Designing a Minibinder for Bacterial N-Acetylneuraminate Synthase

How does a small protein grip a surface where oily side chains lie among both positive and negative charges? It has to cover the oily patches without stranding a charge or crowding like against like. That is the problem posed by this site, a stretch of helices and loops on bacterial N-acetylneuraminate synthase, an enzyme that makes sialic acid. All structures and binding changes here are computed predictions, not measurements.

Target sequence: MFRRGQKTYVIAEIGANHNGDMELARKMIRTAKDCGSDAVKFQSWDTGIFSRTVYEENTFLKDDYRDRDDYTLKEIVAEFAVTEAELTALKSYCDEVGIGFASTPFEPEQVDALVRIGAPFIKVASMDLTNDYLLRHIGRTGLPVLLSTGLGTLAEIDDAVRVLEGTGNRNIVILHCVSLYPPDDSQVNLNNIDMLAEAYDYPIGYSDHTIGTEISLAAMAKGACVLEKHFTLDKDMFGWDHKVSANPEEMAAIGQGRDRIFAALGSKRRTVAPEEEEKKKAFRRSVVSQRDIAAGEIIDAEAITYRRPGTGIPPNLAHLVIGATATKAIRADSLIDWHDIDPSDA

Starting binder sequence: MLKARAEALGEYFDVLLEEGEEDGRPTYKYISLIAKSLKNRRVVSVRYDNGMAVIDIQANKPVKLVIINENGELKVVVRVEGRSRLAKLTPA

The two are predicted to dock like this:
């Protein structure tokens, strides 16, 4: 499904930005399609992913992005959670619209649900990079696995790849990822795309948490075969990710930029376009006489200069003119012709 | 100077590296390969790219070493016949 050198596959990460509203989710699916995305992605989580004891005894996740401190993380997750029935309906709507459907699972049961729904690939969140139990379950599906590497050391990445390979699944895409929302530009390190491509035989992608479009587009030029970008209809909406998500204008710029960059990358073969060859006549320079040159005169460097058009002797061959004998008189400001000189150099 | 044994995929490589610094970050530059188990092993190319060293080795099969600085630590990924593994490193 994914390979090195392909046109970048663009995933609009809706995540929980639907705020539990299925009409909003449908609108987001349609908008992502119109913006040129190849797939939308949801998150299949529920409140069961949290240690109840730890989170009830700790308040470090009170921030709700909108200056509301009366919501707990558990309450927001319960409100934004999506059932298997809802995900099935969203998949059917994606099929109707003609866009890919995906979701990030966090439990084995959710992986099984995505297989039943017919998801084309499974995304592994950065938070689960070290979750060998879930990774083995995902690998056993035989589906393509998009492996996010945020928070991860090279050892953790290598271990995750080994766990997936141990299931017999070698259909892996490794996504460079920095799990800060947003990262500083100096923390992005897009050259890790190149490093991962040298270290592993798998296609490399990029999961972008920067604000704006430029870093996403740069990752494509670095050879990212998959780009994941958080998507919202309105950056000011209540919820977790809206402020760092691309709005429709930005998402459209990413989709259009994907197509333009792929076309512009082209090949390593060097060519000069026919249109450029024709411009040489007007834009290049020729060796011209700077003064009158008498018949029989030996042409010195002071007797020539370099002027347009490029229809005469090119300047990089001037060494064959300097020291040559003029076979006839040459008027100032004239193109020097090979027939008007006898070469000096044996 | 740092001597290390990189072991992965049933192979091992003793490498000699120069420790250094680039833009305030520790880095490693390849000096030589001291291979114990393979005769006539030959380094074909060494390339340095933004804190990464890539060494291509001609032997009975193509081998690539990708040498990386991660938070001041030496990391070596060994690639053999389309397989990759982060090497176990020991002092050589």

The 92-residue binder faces the site with a series of beta strands. Every mutation is in the binder, and each candidate is built from, and compared with, the best design so far, called the baseline.

1. Arg41Pro changes a loop residue that has no lasting contact with the target. If you tried it, what would you anticipate for binding? A predicted improvement, and it becomes the baseline. Pro41 is also clear of the target, but the interface shifts: binder Ile68 gains contact with target Leu154 as binder Lys75 largely loses it, and binder Arg79 leaves target Ala199 and nears target Arg4. Proline may stiffen the loop, though the contacts do not settle the cause.

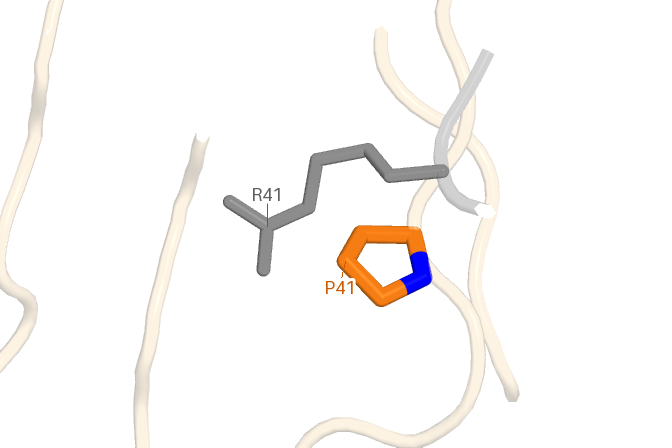
Arg41Pro, with no target residue near enough to draw; close-ups show the old side chain in gray, the new one in orange and target residues in blue. Only one of the repeated predictions is pictured each time, with dashes for its possible hydrogen bonds; some don't hold up in repeat predictions, and the text doesn't count them.

2. Lys64Met/Arg83Glu alters a lysine on strand 6 that forms a salt bridge with target Glu198, and an arginine on strand 8 that lies against the similarly charged target Arg170. Would this candidate beat the baseline? Probably not; it is predicted to fall far short, with no reliable bound arrangement. Methionine cannot form the salt bridge, and Glu83 might be repelled by target Glu165, so either mutation could be responsible.

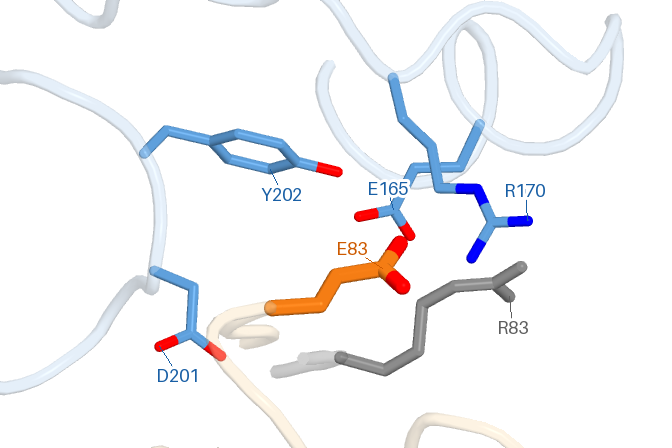
Arg83Glu, laid onto the earlier design's pose, with target Glu165, Arg170, Asp201 and Tyr202.

3. Arg79Tyr/Gly82Tyr replaces a loop glycine that grazes target Asp201, and an arginine on strand 7 that pairs with Asp201, rests against target Tyr200 and hydrogen-bonds to the target backbone at Ala197, Glu198 and Tyr200. What is the likely effect? A large predicted loss in binding. No dependable pose emerges. Tyrosine cannot reproduce arginine's charge and fan of hydrogen bonds, and a ring may not fit at position 82.

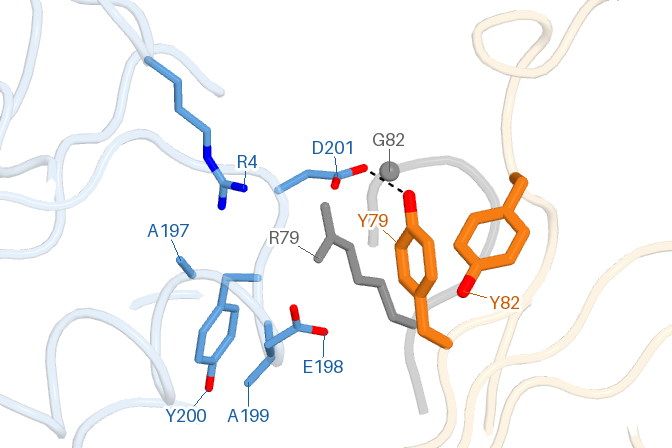
Arg79Tyr and Gly82Tyr, with target Arg4 and the stretch from Ala197 to Asp201.

4. Asn50Ala/Arg83Tyr changes a loop asparagine that brushes target Asn191, along with the arginine beside target Arg170. How does it fare against the baseline? It fares better in the prediction, and both mutations are carried forward. Ala50 still only brushes Asn191, while Tyr83 lies against both Glu165 and Arg170 of the target. A neutral ring plausibly suits a spot flanked by opposite charges, although the two mutations are not tested separately.

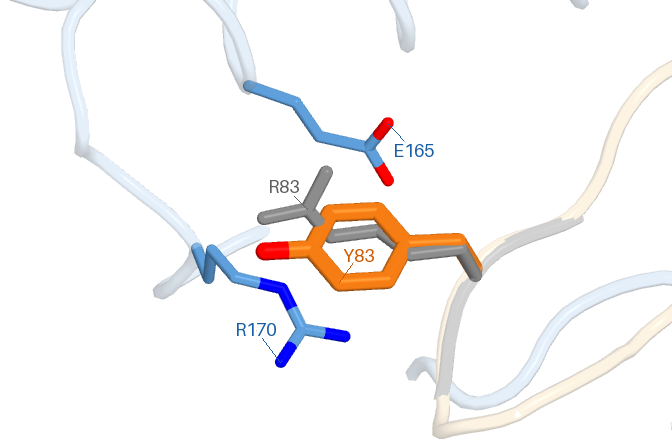
Arg83Tyr, with target Glu165 and Arg170.

5. Gly82Ala adds a methyl group to the loop glycine, whose backbone now hydrogen-bonds to target Arg170. What outcome would you expect? A steep decline in predicted binding. The hydrogen bond survives, but binder Arg79 loses contact with target Tyr200, and binder Arg85 shifts relative to target Arg162. The loop may need a backbone shape that only glycine adopts easily, which would also fit the result with tyrosine here.

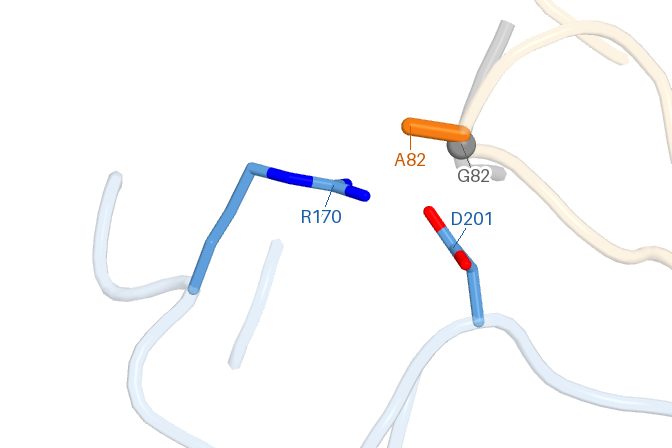
Gly82Ala, with target Arg170 and Asp201.

6. Ile68Thr/Asn69Asp changes neighbors on strand 6: the isoleucine touches target Leu154 and Met195, while the asparagine has no regular partner. Would it outdo the baseline? Probably not; it is predicted to fall short. Thr68 only skims Leu154 and loses Met195, and Asp69 stays out of contact. A smaller, polar side chain probably covers this oily patch poorly, though the added charge may also matter.

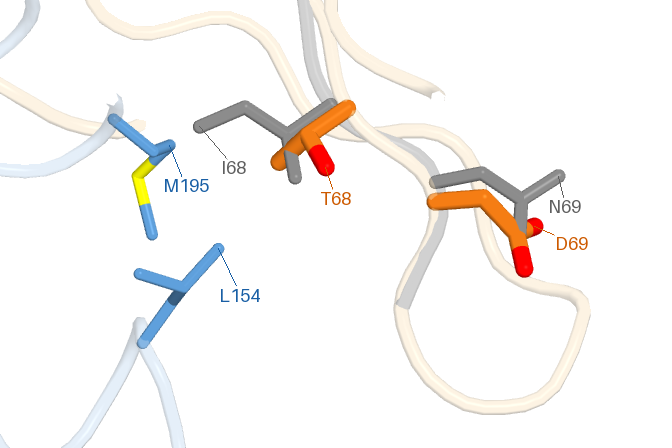
Ile68Thr and Asn69Asp, with target Leu154 and Met195.

7. Ile34Lys/Lys75Phe swaps an isoleucine on strand 3, out of contact with the target, and a lysine on strand 7 that just reaches target Leu154. What is this likely to do? Bring a predicted gain in binding, so both mutations join the baseline. Lys34 makes no lasting contact, whereas Phe75 settles against Leu154. Covering a leucine with a nonpolar ring is the likelier explanation, but the pair is tested together.

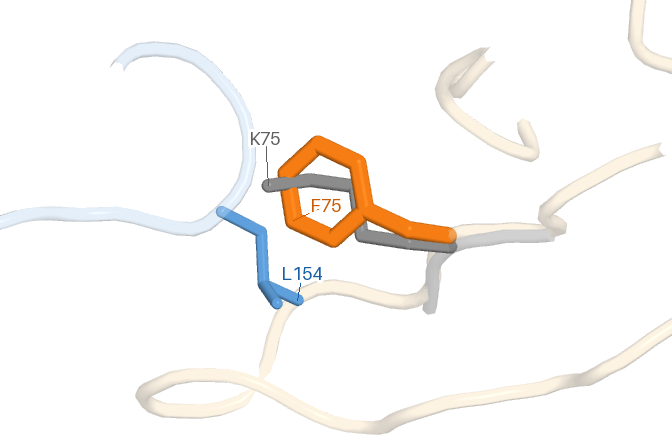
Lys75Phe, with target Leu154.

8. Ile68Val/Glu70Lys shortens the isoleucine touching target Leu154 and Met195. It also reverses the charge of a strand 6 glutamate that lies against target Thr153 and Leu154 and hydrogen-bonds to the latter's backbone. How does this candidate compare? It fares far worse in the prediction. Val68 keeps only Met195, Lys70 merely grazes Thr153, and binder Phe75 loses Leu154. Binder Asp49 also nears target Asp194, another negative charge. Lysine's side chain cannot accept a backbone hydrogen bond, and uncovering Leu154 from several sides is probably costly.

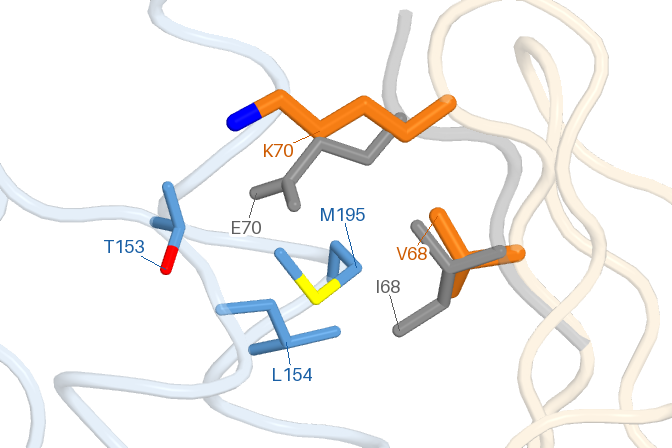
Ile68Val and Glu70Lys, with target Thr153, Leu154 and Met195.

9. Arg79Gln/Arg85Tyr removes two arginines: one pairs with target Asp201 and bonds to the nearby backbone, and the other, on strand 8, rests against target Arg162. What would you anticipate? A large decline in predicted binding. Gln79 hydrogen-bonds to the target backbone at Glu198 and Ala199 but has no salt bridge, and Tyr85 only brushes target Asp158 and Arg162. Binder Lys64 gains a bond to the Glu198 backbone. Losing the Asp201 pairing may outweigh any relief from like charges, though neither mutation is isolated.

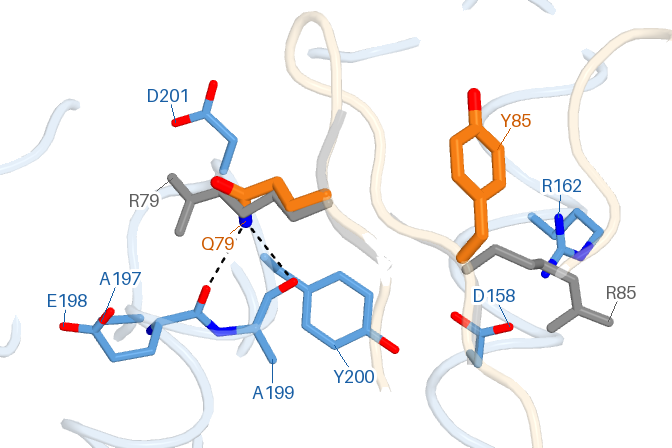
Arg79Gln and Arg85Tyr, with target Asp158, Arg162 and the stretch from Ala197 to Asp201.

10. Ser84Ile replaces a strand 8 serine that hydrogen-bonds to the backbone of target Ala199 and touches target Tyr200. If built, would it beat the baseline? Probably not; the prediction puts it far behind. Ile84 touches target Tyr200 and Asp201, but the hydrogen bond is gone, and binder Arg79 loses its snug contact with Asp201 and its bond to target Ala197. The branched side chain seems to crowd its neighbor while offering no hydroxyl.

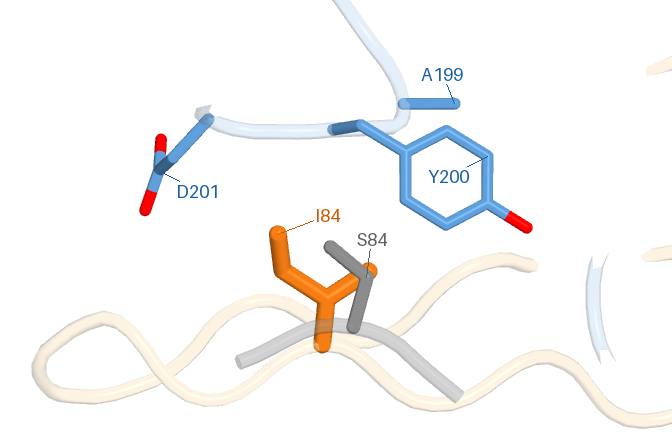
Ser84Ile, with target Ala199, Tyr200 and Asp201.

11. Tyr83Asp/Leu86Met changes the tyrosine lying against target Glu165 and Arg170, and a strand 8 leucine that touches target Leu154, Ala155 and Asp158, with a backbone hydrogen bond to Asp158. What is the likely effect? A large loss in predicted binding. Asp83 forms a salt bridge with target Arg162 but sits near the negative Glu165. Met86 loses Ala155 and the hydrogen bond. The new ion pair apparently cannot repay the repulsion and lost contacts.

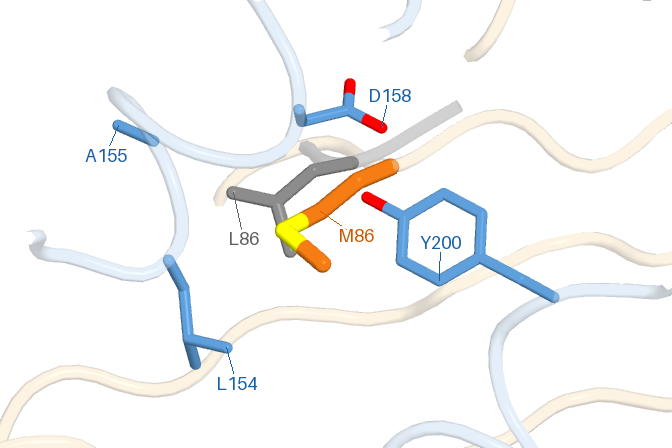
Leu86Met, with target Leu154, Ala155, Asp158 and Tyr200.

12. Leu86Tyr changes only that leucine, seated against target Leu154, Ala155 and Asp158. How does it fare? Far worse than the baseline, as modelled. Tyr86 keeps the same partners and the backbone hydrogen bond, yet binder Phe75 loses target Leu154. The larger ring may disturb the fit around Leu154, although the contacts only partly explain so large a drop.

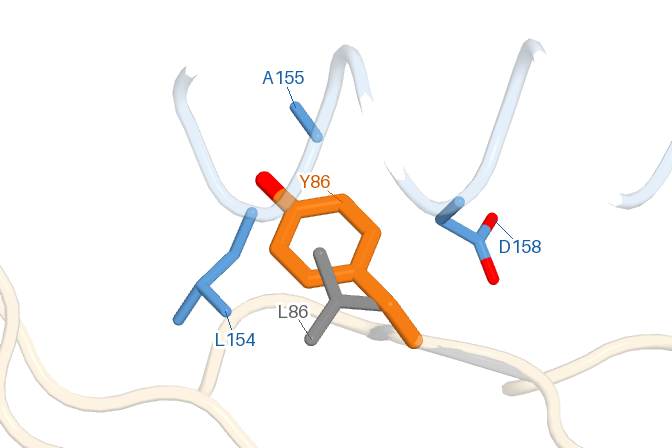
Leu86Tyr, with target Leu154, Ala155 and Asp158.

13. Ile68Gly strips away the side chain touching target Leu154 and Met195. What would you expect for binding? A predicted decline. Gly68 has no lasting contact, which probably leaves the oily patch partly uncovered. The drop is milder than for Ile68Val/Glu70Lys, suggesting that Glu70Lys contributes to that larger loss.

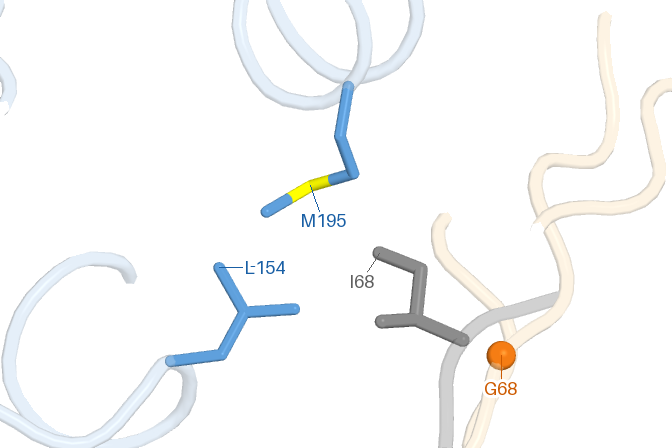
Ile68Gly, with target Leu154 and Met195.

14. Ala50Asp/Leu86Phe alters the loop alanine skimming target Asn191 and the leucine against target Leu154, Ala155 and Asp158. Would this candidate overtake the baseline? Probably not; it is expected to fall short. Asp50 still just skims Asn191. Phe86 keeps the backbone hydrogen bond and reaches target Ala199 and Tyr200, but loses Ala155. Leucine's shape may matter more than extra reach, though Asp50 could share the blame.

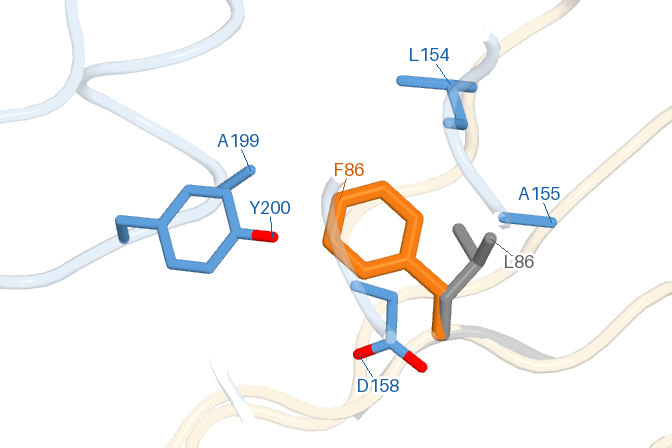
Leu86Phe, with target Leu154, Ala155, Asp158, Ala199 and Tyr200.

15. Val54Tyr/Val66Arg enlarges two valines, on strands 5 and 6, that rest against target Glu198, with Val66 also touching target Ala199. What is likely to happen? A large predicted loss in binding. Arg66 forms a salt bridge with Glu198, but binder Arg47 and Lys64 lose theirs, and Tyr54 hardly reaches it. Binder Arg79 also loses its bond to target Ala197. The bulkier pair seems to disrupt an already well-served site.

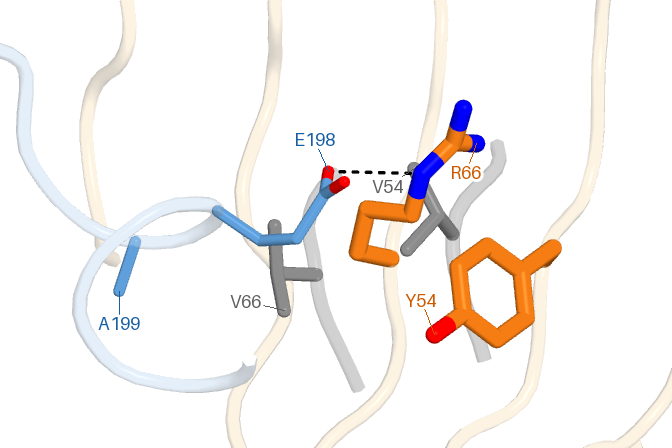
Val66Arg and Val54Tyr, with target Glu198 and Ala199.

16. Tyr30Leu/Lys34Asn changes two strand 3 residues, neither in regular contact with the target. How does it compare with the baseline? It fares about equally in the prediction, and the baseline stays. Neither new residue engages the target. This tolerance at position 34 supports, without proving, the idea that Phe75 drives the gain in candidate 7.

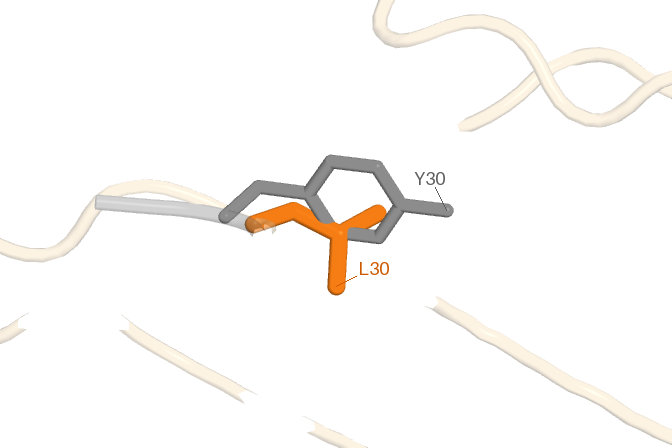
Tyr30Leu, with no target residue near enough to draw.

17. Phe75Met/Tyr83Ala replaces the ring against target Leu154 and the ring against target Glu165 and Arg170. What outcome would you anticipate? A steep predicted decline. Met75 still touches Leu154, but Ala83 reaches nothing. Binder Gly82 loses its hydrogen bond to Arg170, and binder Arg79 its bond to target Ala197. Tyr83 may brace this region, though a cost from Met75 cannot be excluded.

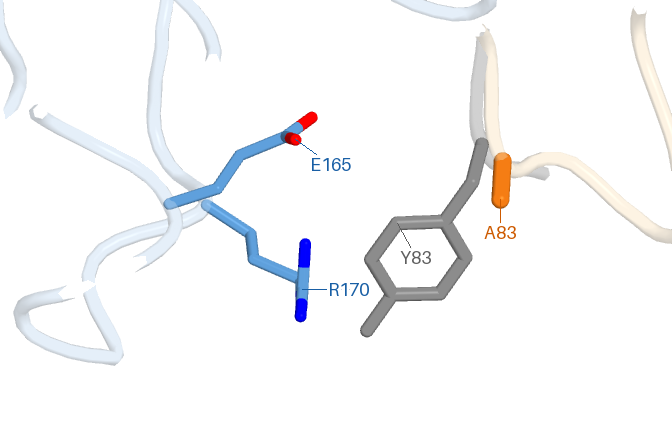
Tyr83Ala, with target Glu165 and Arg170.

The best design overall is candidate 7, which carries Ile34Lys/Arg41Pro/Asn50Ala/Lys75Phe/Arg83Tyr. It is predicted to bind far better than the starting design, with a confidently modelled interface.

Final binder sequence: MLKARAEALGEYFDVLLEEGEEDGRPTYKYISLKAKSLKNPRVVSVRYDAGMAVIDIQANKPVKLVIINENGELFVVVRVEGYSRLAKLTPA

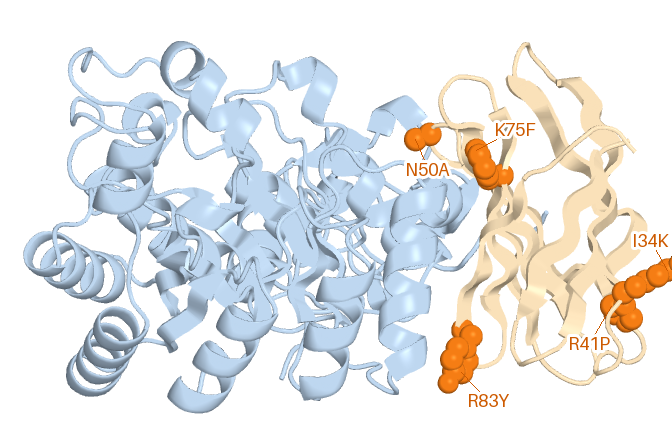
The whole final complex, with the target in pale blue, the binder in pale orange and side chains that differ from the start as orange spheres.

So what does this target want from a binder? The predictions favor close nonpolar cover of target Leu154, supplied by binder Ile68, Phe75 and Leu86, with binder Glu70 bonding to its backbone. Around target Glu198, they favor compact valines at binder positions 54 and 66, leaving room for salt bridges from binder Arg47 and Lys64.

Near target Ala199 and Asp201, the favored binder residues are an arginine at 79 for the salt bridge and backbone bonds, a small hydrogen-bonding serine at 84, and glycine at 82. A neutral aromatic ring at binder position 83 appears to suit target Glu165 and Arg170.

The predictions argue against adding bulk at binder positions 82, 84 and 86, or shrinking Ile68. With less certainty, because these mutations come in pairs, they also disfavor an acid at 83, a positive charge at 70 and removal of Arg79. A new salt bridge is not expected to help when it displaces the contacts around it.